Designing a small protein binder for a MaoC family dehydratase

A phenylalanine in a surface loop gives this site its character, offering a flat aromatic ring close to positively charged arginine and lysine side chains. The target is a MaoC family dehydratase from Clostridium, or possibly one domain of it, and the binder is a helical miniprotein of 94 residues. All structures here are computer models, and the binding outcomes are predicted from them rather than measured.

Target sequence: MPDINNYYIGQSAEYIKELGEEEVNLYAKATGDYNYIHMDEERAKRSFFKGGIVHGMLTAGLISAVIGTKLPGEGNIYLSQSFEFIKYVRIGEKIKAKVTIKKIDKKKRIIYLDTVCCNKKEEIVLNGEAKVYLLPR

Starting binder sequence: SETMEILDEFFDTIEENVGDELTPEMRQLQKELKEQAEQRVPYFPEDMKEALMDYLKELMAKLNGEDGDKPPLTADEVHEILKNLLDDVKNASY

This is the structural model for those sequences.
């Protein structure tokens, strides 16, 4: 039996993670994104950022963790994702990813999600939307 | 834009404090920095613009001798700063 009827508009889930040097180094190694502003502490300190910042795409990856493990969780197919980068993230910051259901198409079994990452001050650092297909059980 | 106004003020502050020591190379760096900033800064996220503006204000304070008892920035230091700023405006990724 499909469980799509168990989801509702406004339903949400969260995940909080510290994005430190280890996370940045792992992301760079996995993707090849070694841009100096993330990887070269001394050059980043000389820059107008005055220190290293987290890859915007690493921060966005926390949304994937929420979708894949929490809401809807297992049994979904991640169809699409869009987002806009709003604020940079300093290496060492804790970031909260939050996913909220904004629309459900029961005929197509598609769930539309608002997706956002916030810092400790509750400021939005990135913001976007996702579509997922919910497999029949 | 506000960021471009502050950049122009930074160039004026350089001229006021070390203008007699500006080499042709340094003047070319200023020109190139302005050209690159005009093309790229409109696409910077707001907090990146804020970071750039705060940094430029800090540099102007140092040029004007407003950093405590420390000596003002030298022309050689300004040269290195111009190179670093140009590099950052051209090459920093978000």
């Amino acid at each position: 039996m499909p469980d799509i009827n168990n989801y509702y508009i406004g339903q949400s889930a969260e995940y909080i993670k510290e994005l430190g040097e280890e996370e940045v180094n792992l992301y760079a190694k996995a993707t090849g994104d070694y841009n100096y502003i993330h990887m070269d502490e001394e050059r980043a300190k000389r820059s107008f950022f005055k220190g290293g910042i987290v890859h915007g795409m690493l921060t966005a990856g926390l949304i994937s963790a929420v979708i894949g493990t929490k809401l809807p969780g297992e049994g979904n197919i991640y169809l699409s994702q869009s987002f806009e980068f709003i604020k940079y993230v300093r290496i060492g910051e804790k970031i909260k990813a939050k996913v909220t259901i904004k629309k459900i198409d029961k005929k197509k079994r598609i769930i539309y999600l608002d997706t956002v990452c916030c810092n400790k001050k509750e400021e939005i650092v990135l913001n976007g939307e996702a579509k997922v297909y919910l497999l029949p059980r | 834009s506000e960021t471009m106004e502050i950049l122009d003020e930074f160039f004026d502050t350089i001229e006021e404090n070390v203008g007699d020591e500006l080499t042709p190379e340094m003047r070319q760096l200023q020109k190139e920095l302005k050209e690159q900033a005009e093309q790229r800064v409109p696409y910077f996220p707001e907090d990146m613009k804020e970071a750039l503006m705060d940094y430029l204000k800090e540099l102007m304070a140092k040029l004007n001798g407003e950093d405590g008892d420390k000596p003002p920035l030298t022309a050689d230091e300004v040269h290195e700063i111009l190179k670093n700023l140009l590099d950052d405006v051209k090459n920093a990724s978000y």

In the starting model, the binder's third helix lays Met48, Ala51, Leu52 and Tyr55 against that ring, the target's Phe48. Its fourth helix places Asp87 by the target's Arg43 and Asp88 by the target's Tyr36, while its tail reaches the target's Phe85, Lys87 and Tyr88. Each variant makes one substitution in the binder and is compared with the best design so far.

What does Asp88Asn do in the fourth helix? It ranks about level with the starting design. Like aspartate, asparagine hydrogen-bonds to the target's Tyr36 and rests against its Ser47 and Phe48. These contacts apparently need no negative charge, and Asp88 stays.

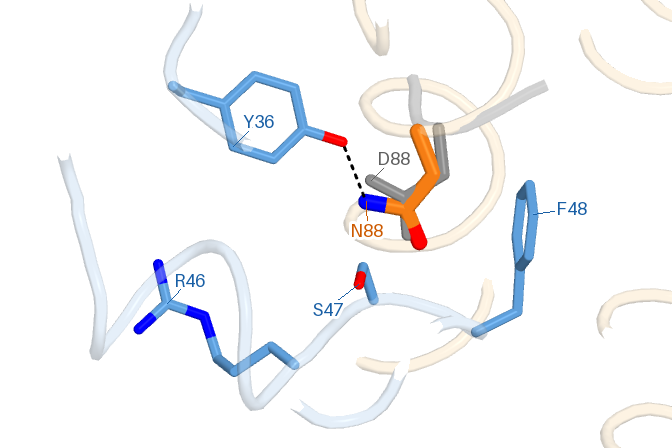
Asp88Asn beside the target's Tyr36, Arg46, Ser47 and Phe48, with the old side chain gray, the new one orange and target residues blue. In every panel, a dashed line is a polar contact in that particular model; some don't hold up in repeat predictions, and the text doesn't count them.

How does Leu52Tyr fare in the third helix? Predicted binding is essentially unchanged. Tyrosine takes over leucine's contact with the target's Phe48, and the binder's tail picks up hydrogen bonds to the target's Asn35 and Gly56. The ring seems to fit without improving on leucine, which is kept.

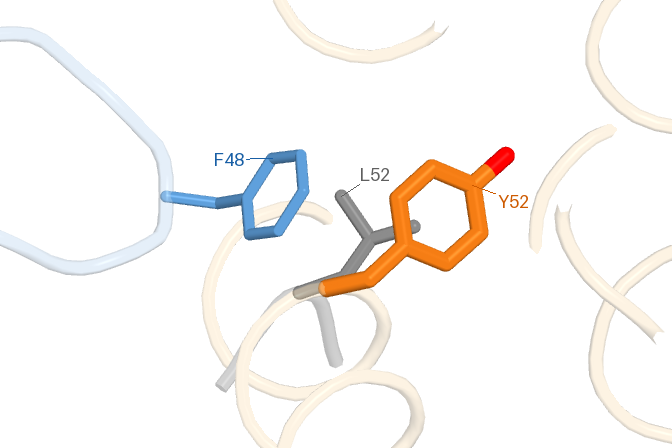
Leu52Tyr with the target's Phe48.

What about Ala51Phe, one position earlier? This variant ranks lower. The small alanine sits against the target's Phe48, whereas with phenylalanine the model finds no reliable placement for the binder. Crowding is a plausible cause, though an uncertain structure cannot confirm it.

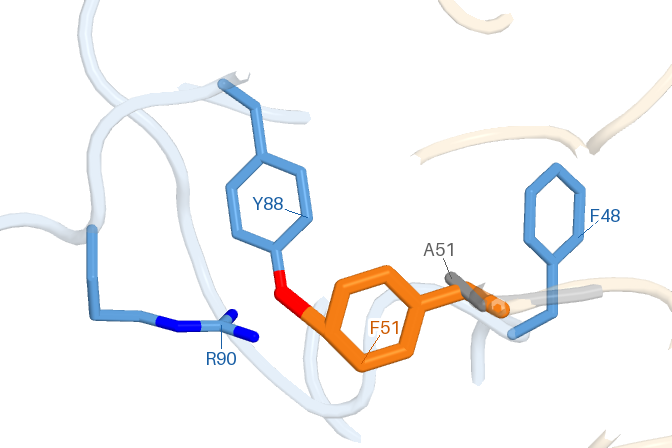
Ala51Phe with the target's Phe48, Tyr88 and Arg90.

What follows from Leu52Pro? It is a poorer predicted binder, and the modeled complex is again uncertain. Proline lacks the backbone NH that a helix uses for hydrogen bonding. Since tyrosine is tolerated here, the likely trouble is distortion of the helix that faces the target's Phe48.

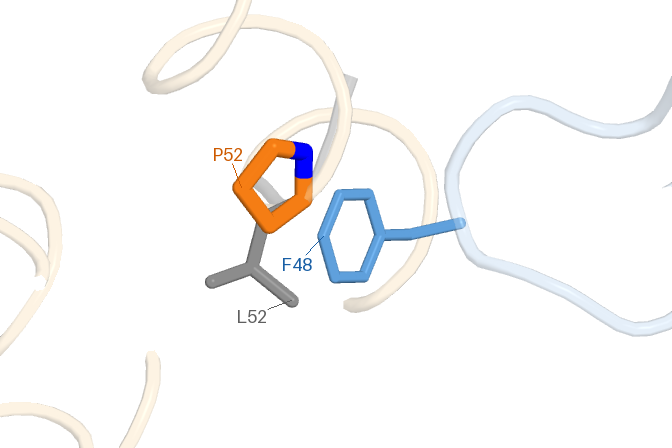
Leu52Pro with the target's Phe48.

Does Val89Met, in the fourth helix, change the ranking? Not appreciably. Valine only grazes the target's Phe48, and the longer methionine finds no lasting contact. The position appears peripheral, and the starting design remains the best design so far.

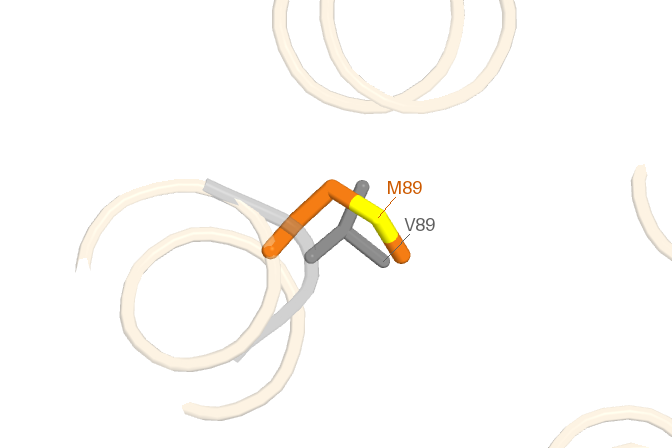
Val89Met, with no target residue near enough to be drawn.

How does the calculation treat Asn84Glu, in the same helix? The variant scores far above the starting design. Asparagine only brushes the target's Arg46, but glutamate forms a salt bridge with it, lies along both Arg46 and Arg43, and makes a backbone hydrogen bond with Arg43. The binder's Asp88 also gains a salt bridge to the target's Arg43, and its Tyr55 a hydrogen bond to the backbone of the target's Arg46. A longer, negative side chain probably suits this positive patch and helps its neighbors settle. Glu84 is carried forward.

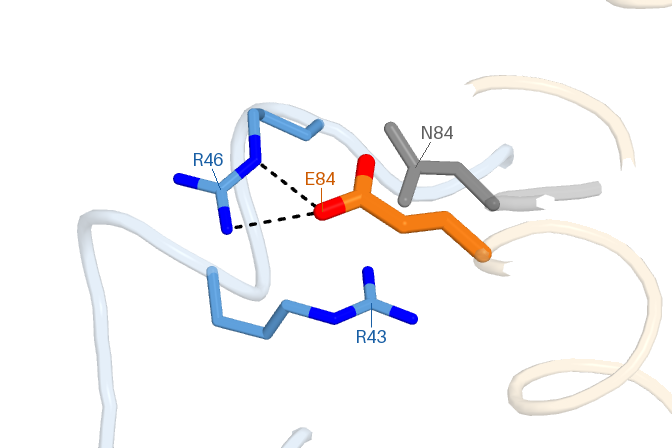
Asn84Glu with the target's Arg43 and Arg46.

What is the effect of Met48Leu in the third helix? It is predicted to diminish binding relative to the Glu84 design. Leucine keeps methionine's contacts with the target's Phe48 and Phe49 and even adds the target's Tyr88, so the contacts alone do not explain the loss. Perhaps an unbranched, flexible chain fits among these rings more comfortably.

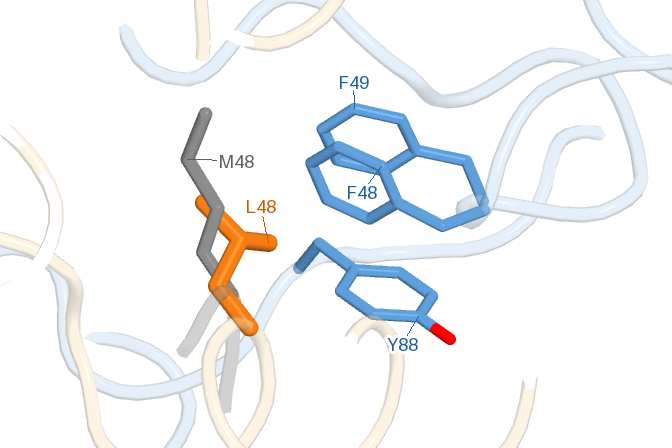
Met48Leu with the target's Phe48, Phe49 and Tyr88.

Where does Ser93His, in the binder's tail, rank? It comes out about even. Both residues touch the target's Asn35 and hydrogen-bond with its His38, serine by way of the backbone. The binder's Asn91 loses its hydrogen bond to the target's Asn35, with no evident cost overall. Serine is retained.

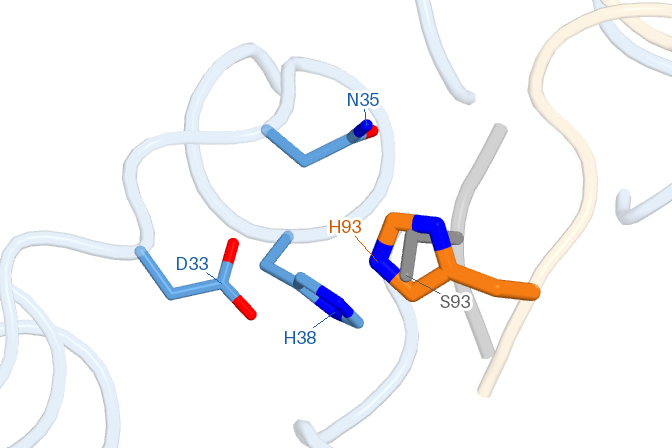
Ser93His with the target's Asp33, Asn35 and His38.

And Glu46Ala, at the start of the third helix? The prediction hardly moves. Glutamate and alanine each make only glancing contact with the target's Ile86. This acid has no salt bridge to the target to lose, which may be why removing it matters so little. The substitution is not adopted.

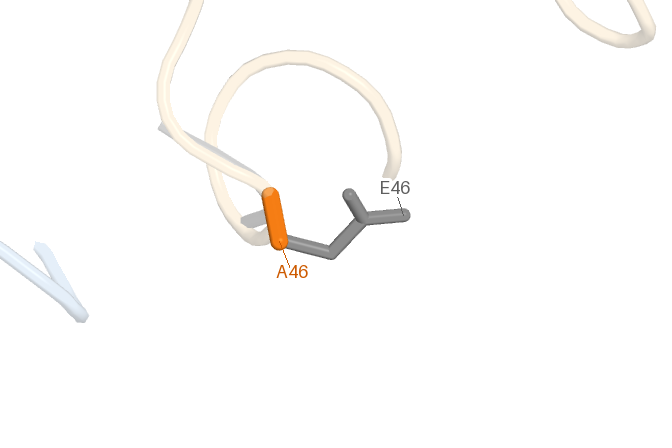
Glu46Ala, with no target residue close enough to appear.

What happens with Asp88Arg? It is strongly disfavored by the calculation. In the best design so far, aspartate hydrogen-bonds to the target's Tyr36 and pairs with its Arg43, while with arginine no dependable complex emerges. Neutral asparagine was tolerated earlier, before that salt bridge formed, so the likely problem is a bulky positive group beside the target's arginines.

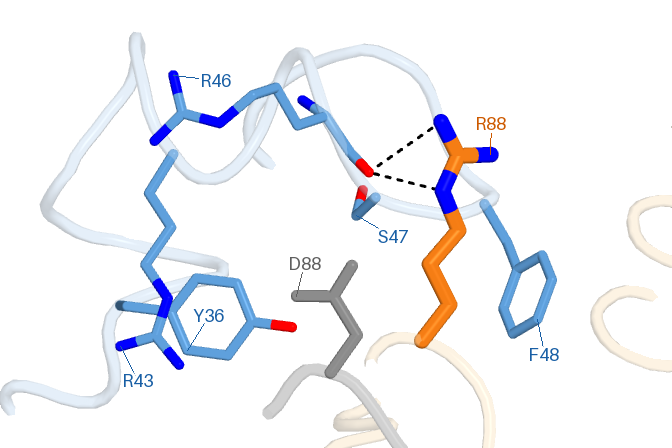
Asp88Arg with the target's Tyr36, Arg43, Arg46, Ser47 and Phe48.

How does Met48Ile compare? It scores below the best design so far, although isoleucine still touches the target's Phe48 and Phe49. As with leucine, no lost contact accounts for the result. Both replacements are branched, which supports the inference that shape matters here as well as hydrophobicity. Met48 stays.

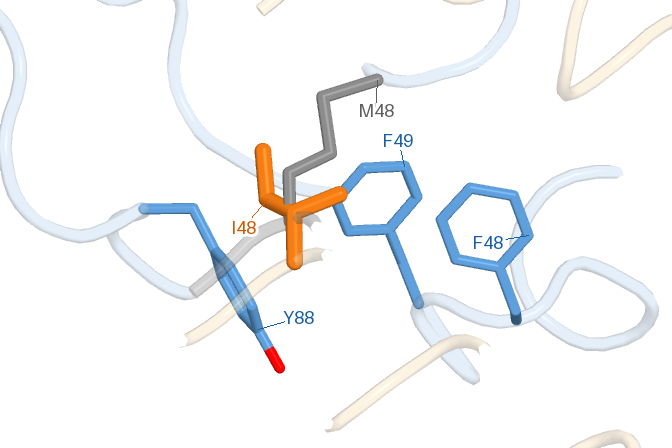
Met48Ile with the target's Phe48, Phe49 and Tyr88.

What does Glu84Arg bring? The variant ranks much lower. Arginine still lies against the target's Arg46, but like charges now meet where there was a salt bridge, and the contacts with the target's Arg43 vanish. The binder's Asp88 and Tyr55 also lose the bonds they gained with Glu84. Repulsion in place of attraction is the natural reading.

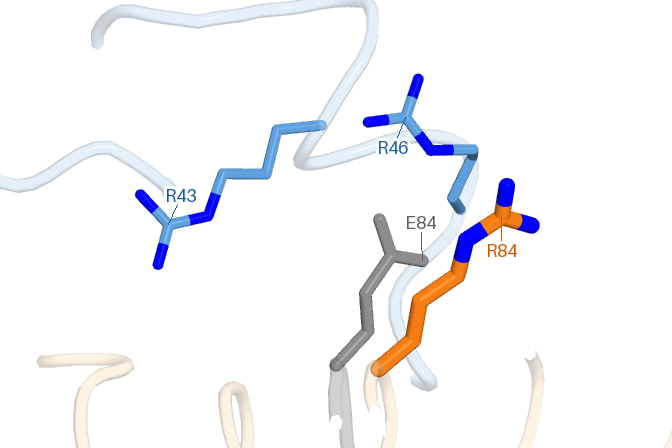
Glu84Arg with the target's Arg43 and Arg46.

How does Pro45Leu, in the loop before the third helix, turn out? It is predicted to boost binding. Proline only skims the target's Phe85 and Ile86, whereas leucine nestles against both and against the target's Lys87. Nearby, the binder's Phe44 gains contact with the target's Phe48, and the binder's Met48 shifts from that ring to the target's Tyr88. Leucine's reach probably covers more nonpolar surface, and a freer backbone may help. Leu45 joins Glu84 in the best design so far.

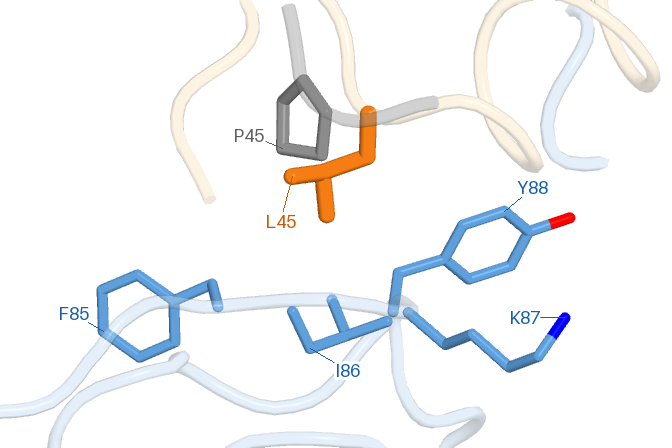
Pro45Leu with the target's Phe85, Ile86, Lys87 and Tyr88.

What comes of Leu85Trp in the fourth helix? It is a much poorer predicted binder. Leucine lightly touches the target's Phe48, but tryptophan makes no consistent contact with the target. The binder's Glu84 loses its backbone hydrogen bond and close fit with the target's Arg43, and its Asp88 leaves the target's Ser47. Despite some new contacts along the tail, the large ring seems to unseat its neighbors.

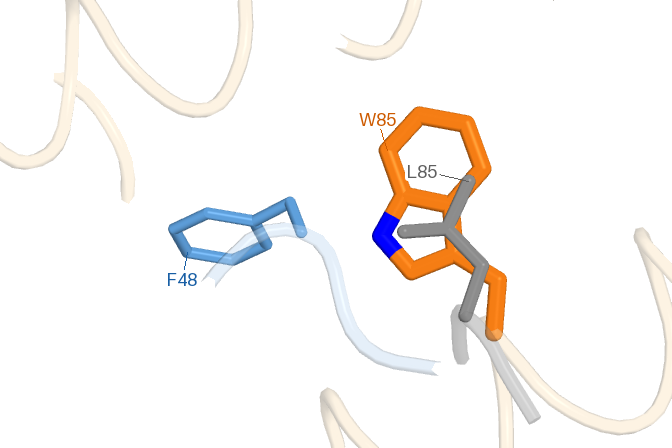
Leu85Trp with the target's Phe48.

What does Ala51Phe do with Glu84 and Leu45 in place? It again ranks lower. This time the complex can be read, with the new ring touching the target's Phe48 and Phe49. However, the binder's Phe44 loses the target's Phe48, and its Asp47 no longer rests against the target's Tyr88. Other contacts appear, but both results with this substitution suggest a snug spot where bulk displaces neighbors.

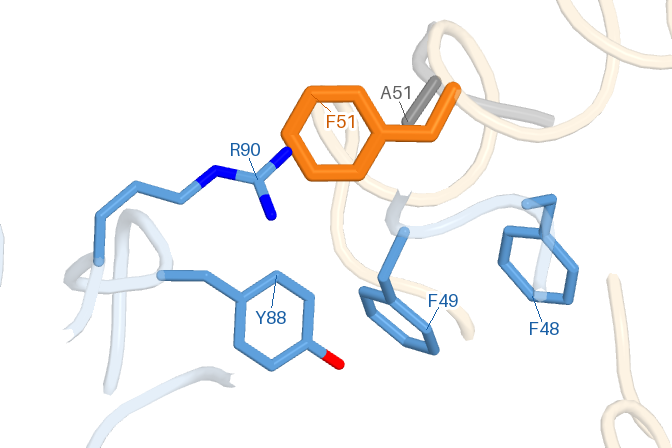
Ala51Phe with the target's Phe48, Phe49, Tyr88 and Arg90.

How is Leu52Phe received? It scores on a par with the best design so far. Phenylalanine meets the target's Phe48 just as leucine does, and the other contacts hold. As with tyrosine, there seems to be room for a ring but no reward for one, so leucine remains.

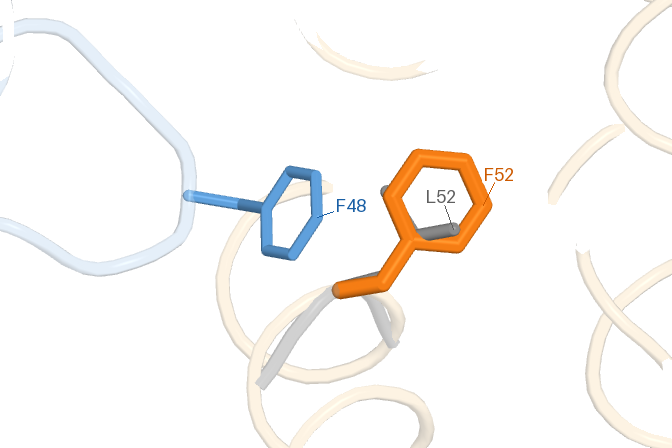
Leu52Phe with the target's Phe48.

What is the result of Glu84Ala? It is predicted to diminish binding greatly. Glutamate by now forms salt bridges with the target's Arg43 and Arg46, and alanine keeps no stable contact with either. The binder's Asp88 loses its salt bridge too. Since alanine introduces no repulsion, the drop suggests that glutamate's own interactions are valuable.

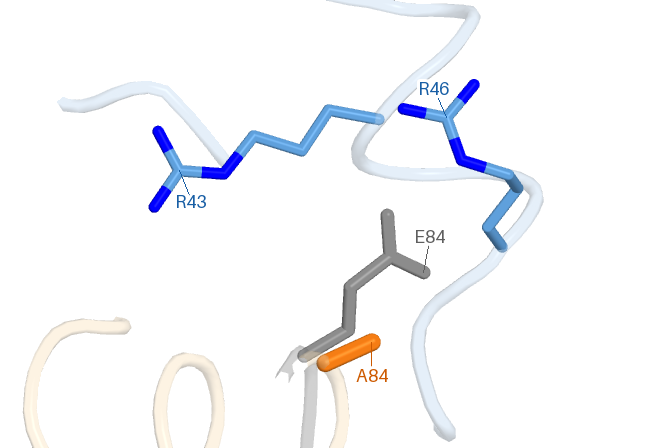
Glu84Ala with the target's Arg43 and Arg46.

The best design overall carries Pro45Leu and Asn84Glu. It ranks far above the starting design, and its interface is modeled with confidence.

Final binder sequence: SETMEILDEFFDTIEENVGDELTPEMRQLQKELKEQAEQRVPYFLEDMKEALMDYLKELMAKLNGEDGDKPPLTADEVHEILKELLDDVKNASY

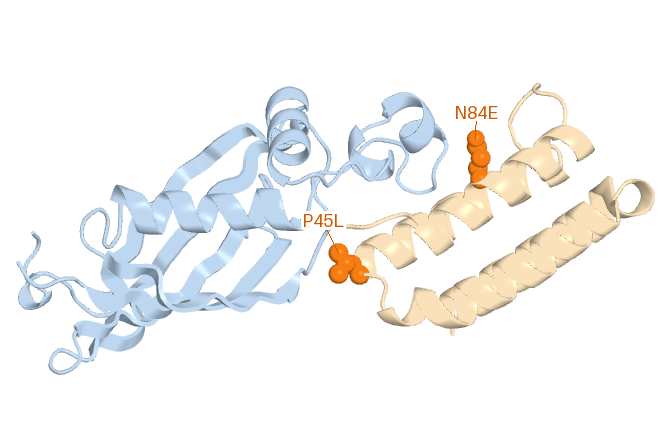
The whole final complex, with the target pale blue, the binder pale orange and the side chains that differ from the start shown as orange spheres.

Above all, the predictions favor glutamate at binder position 84, facing the target's Arg43 and Arg46 with the binder's Asp87 and Asp88 nearby. Binder position 88 suits a small polar side chain that can hydrogen-bond to the target's Tyr36. Around the target's Phe48 and Phe49, they favor a fitted nonpolar surface on the binder: methionine at 48, alanine at 51, and leucine or an aromatic ring at 52. Leucine at binder position 45 extends that surface to the target's Phe85, Ile86 and Lys87. The binder's Asp47, Tyr55, Glu58 and Tyr94 also contact the target but are untested, while its positions 46, 89 and 93 tolerate the substitutions tried. The changes to avoid in the binder, by these predictions, are positive charge at 84 or 88, trimming 84 to alanine, branched replacements at 48, large rings at 51 or 85, and proline at 52.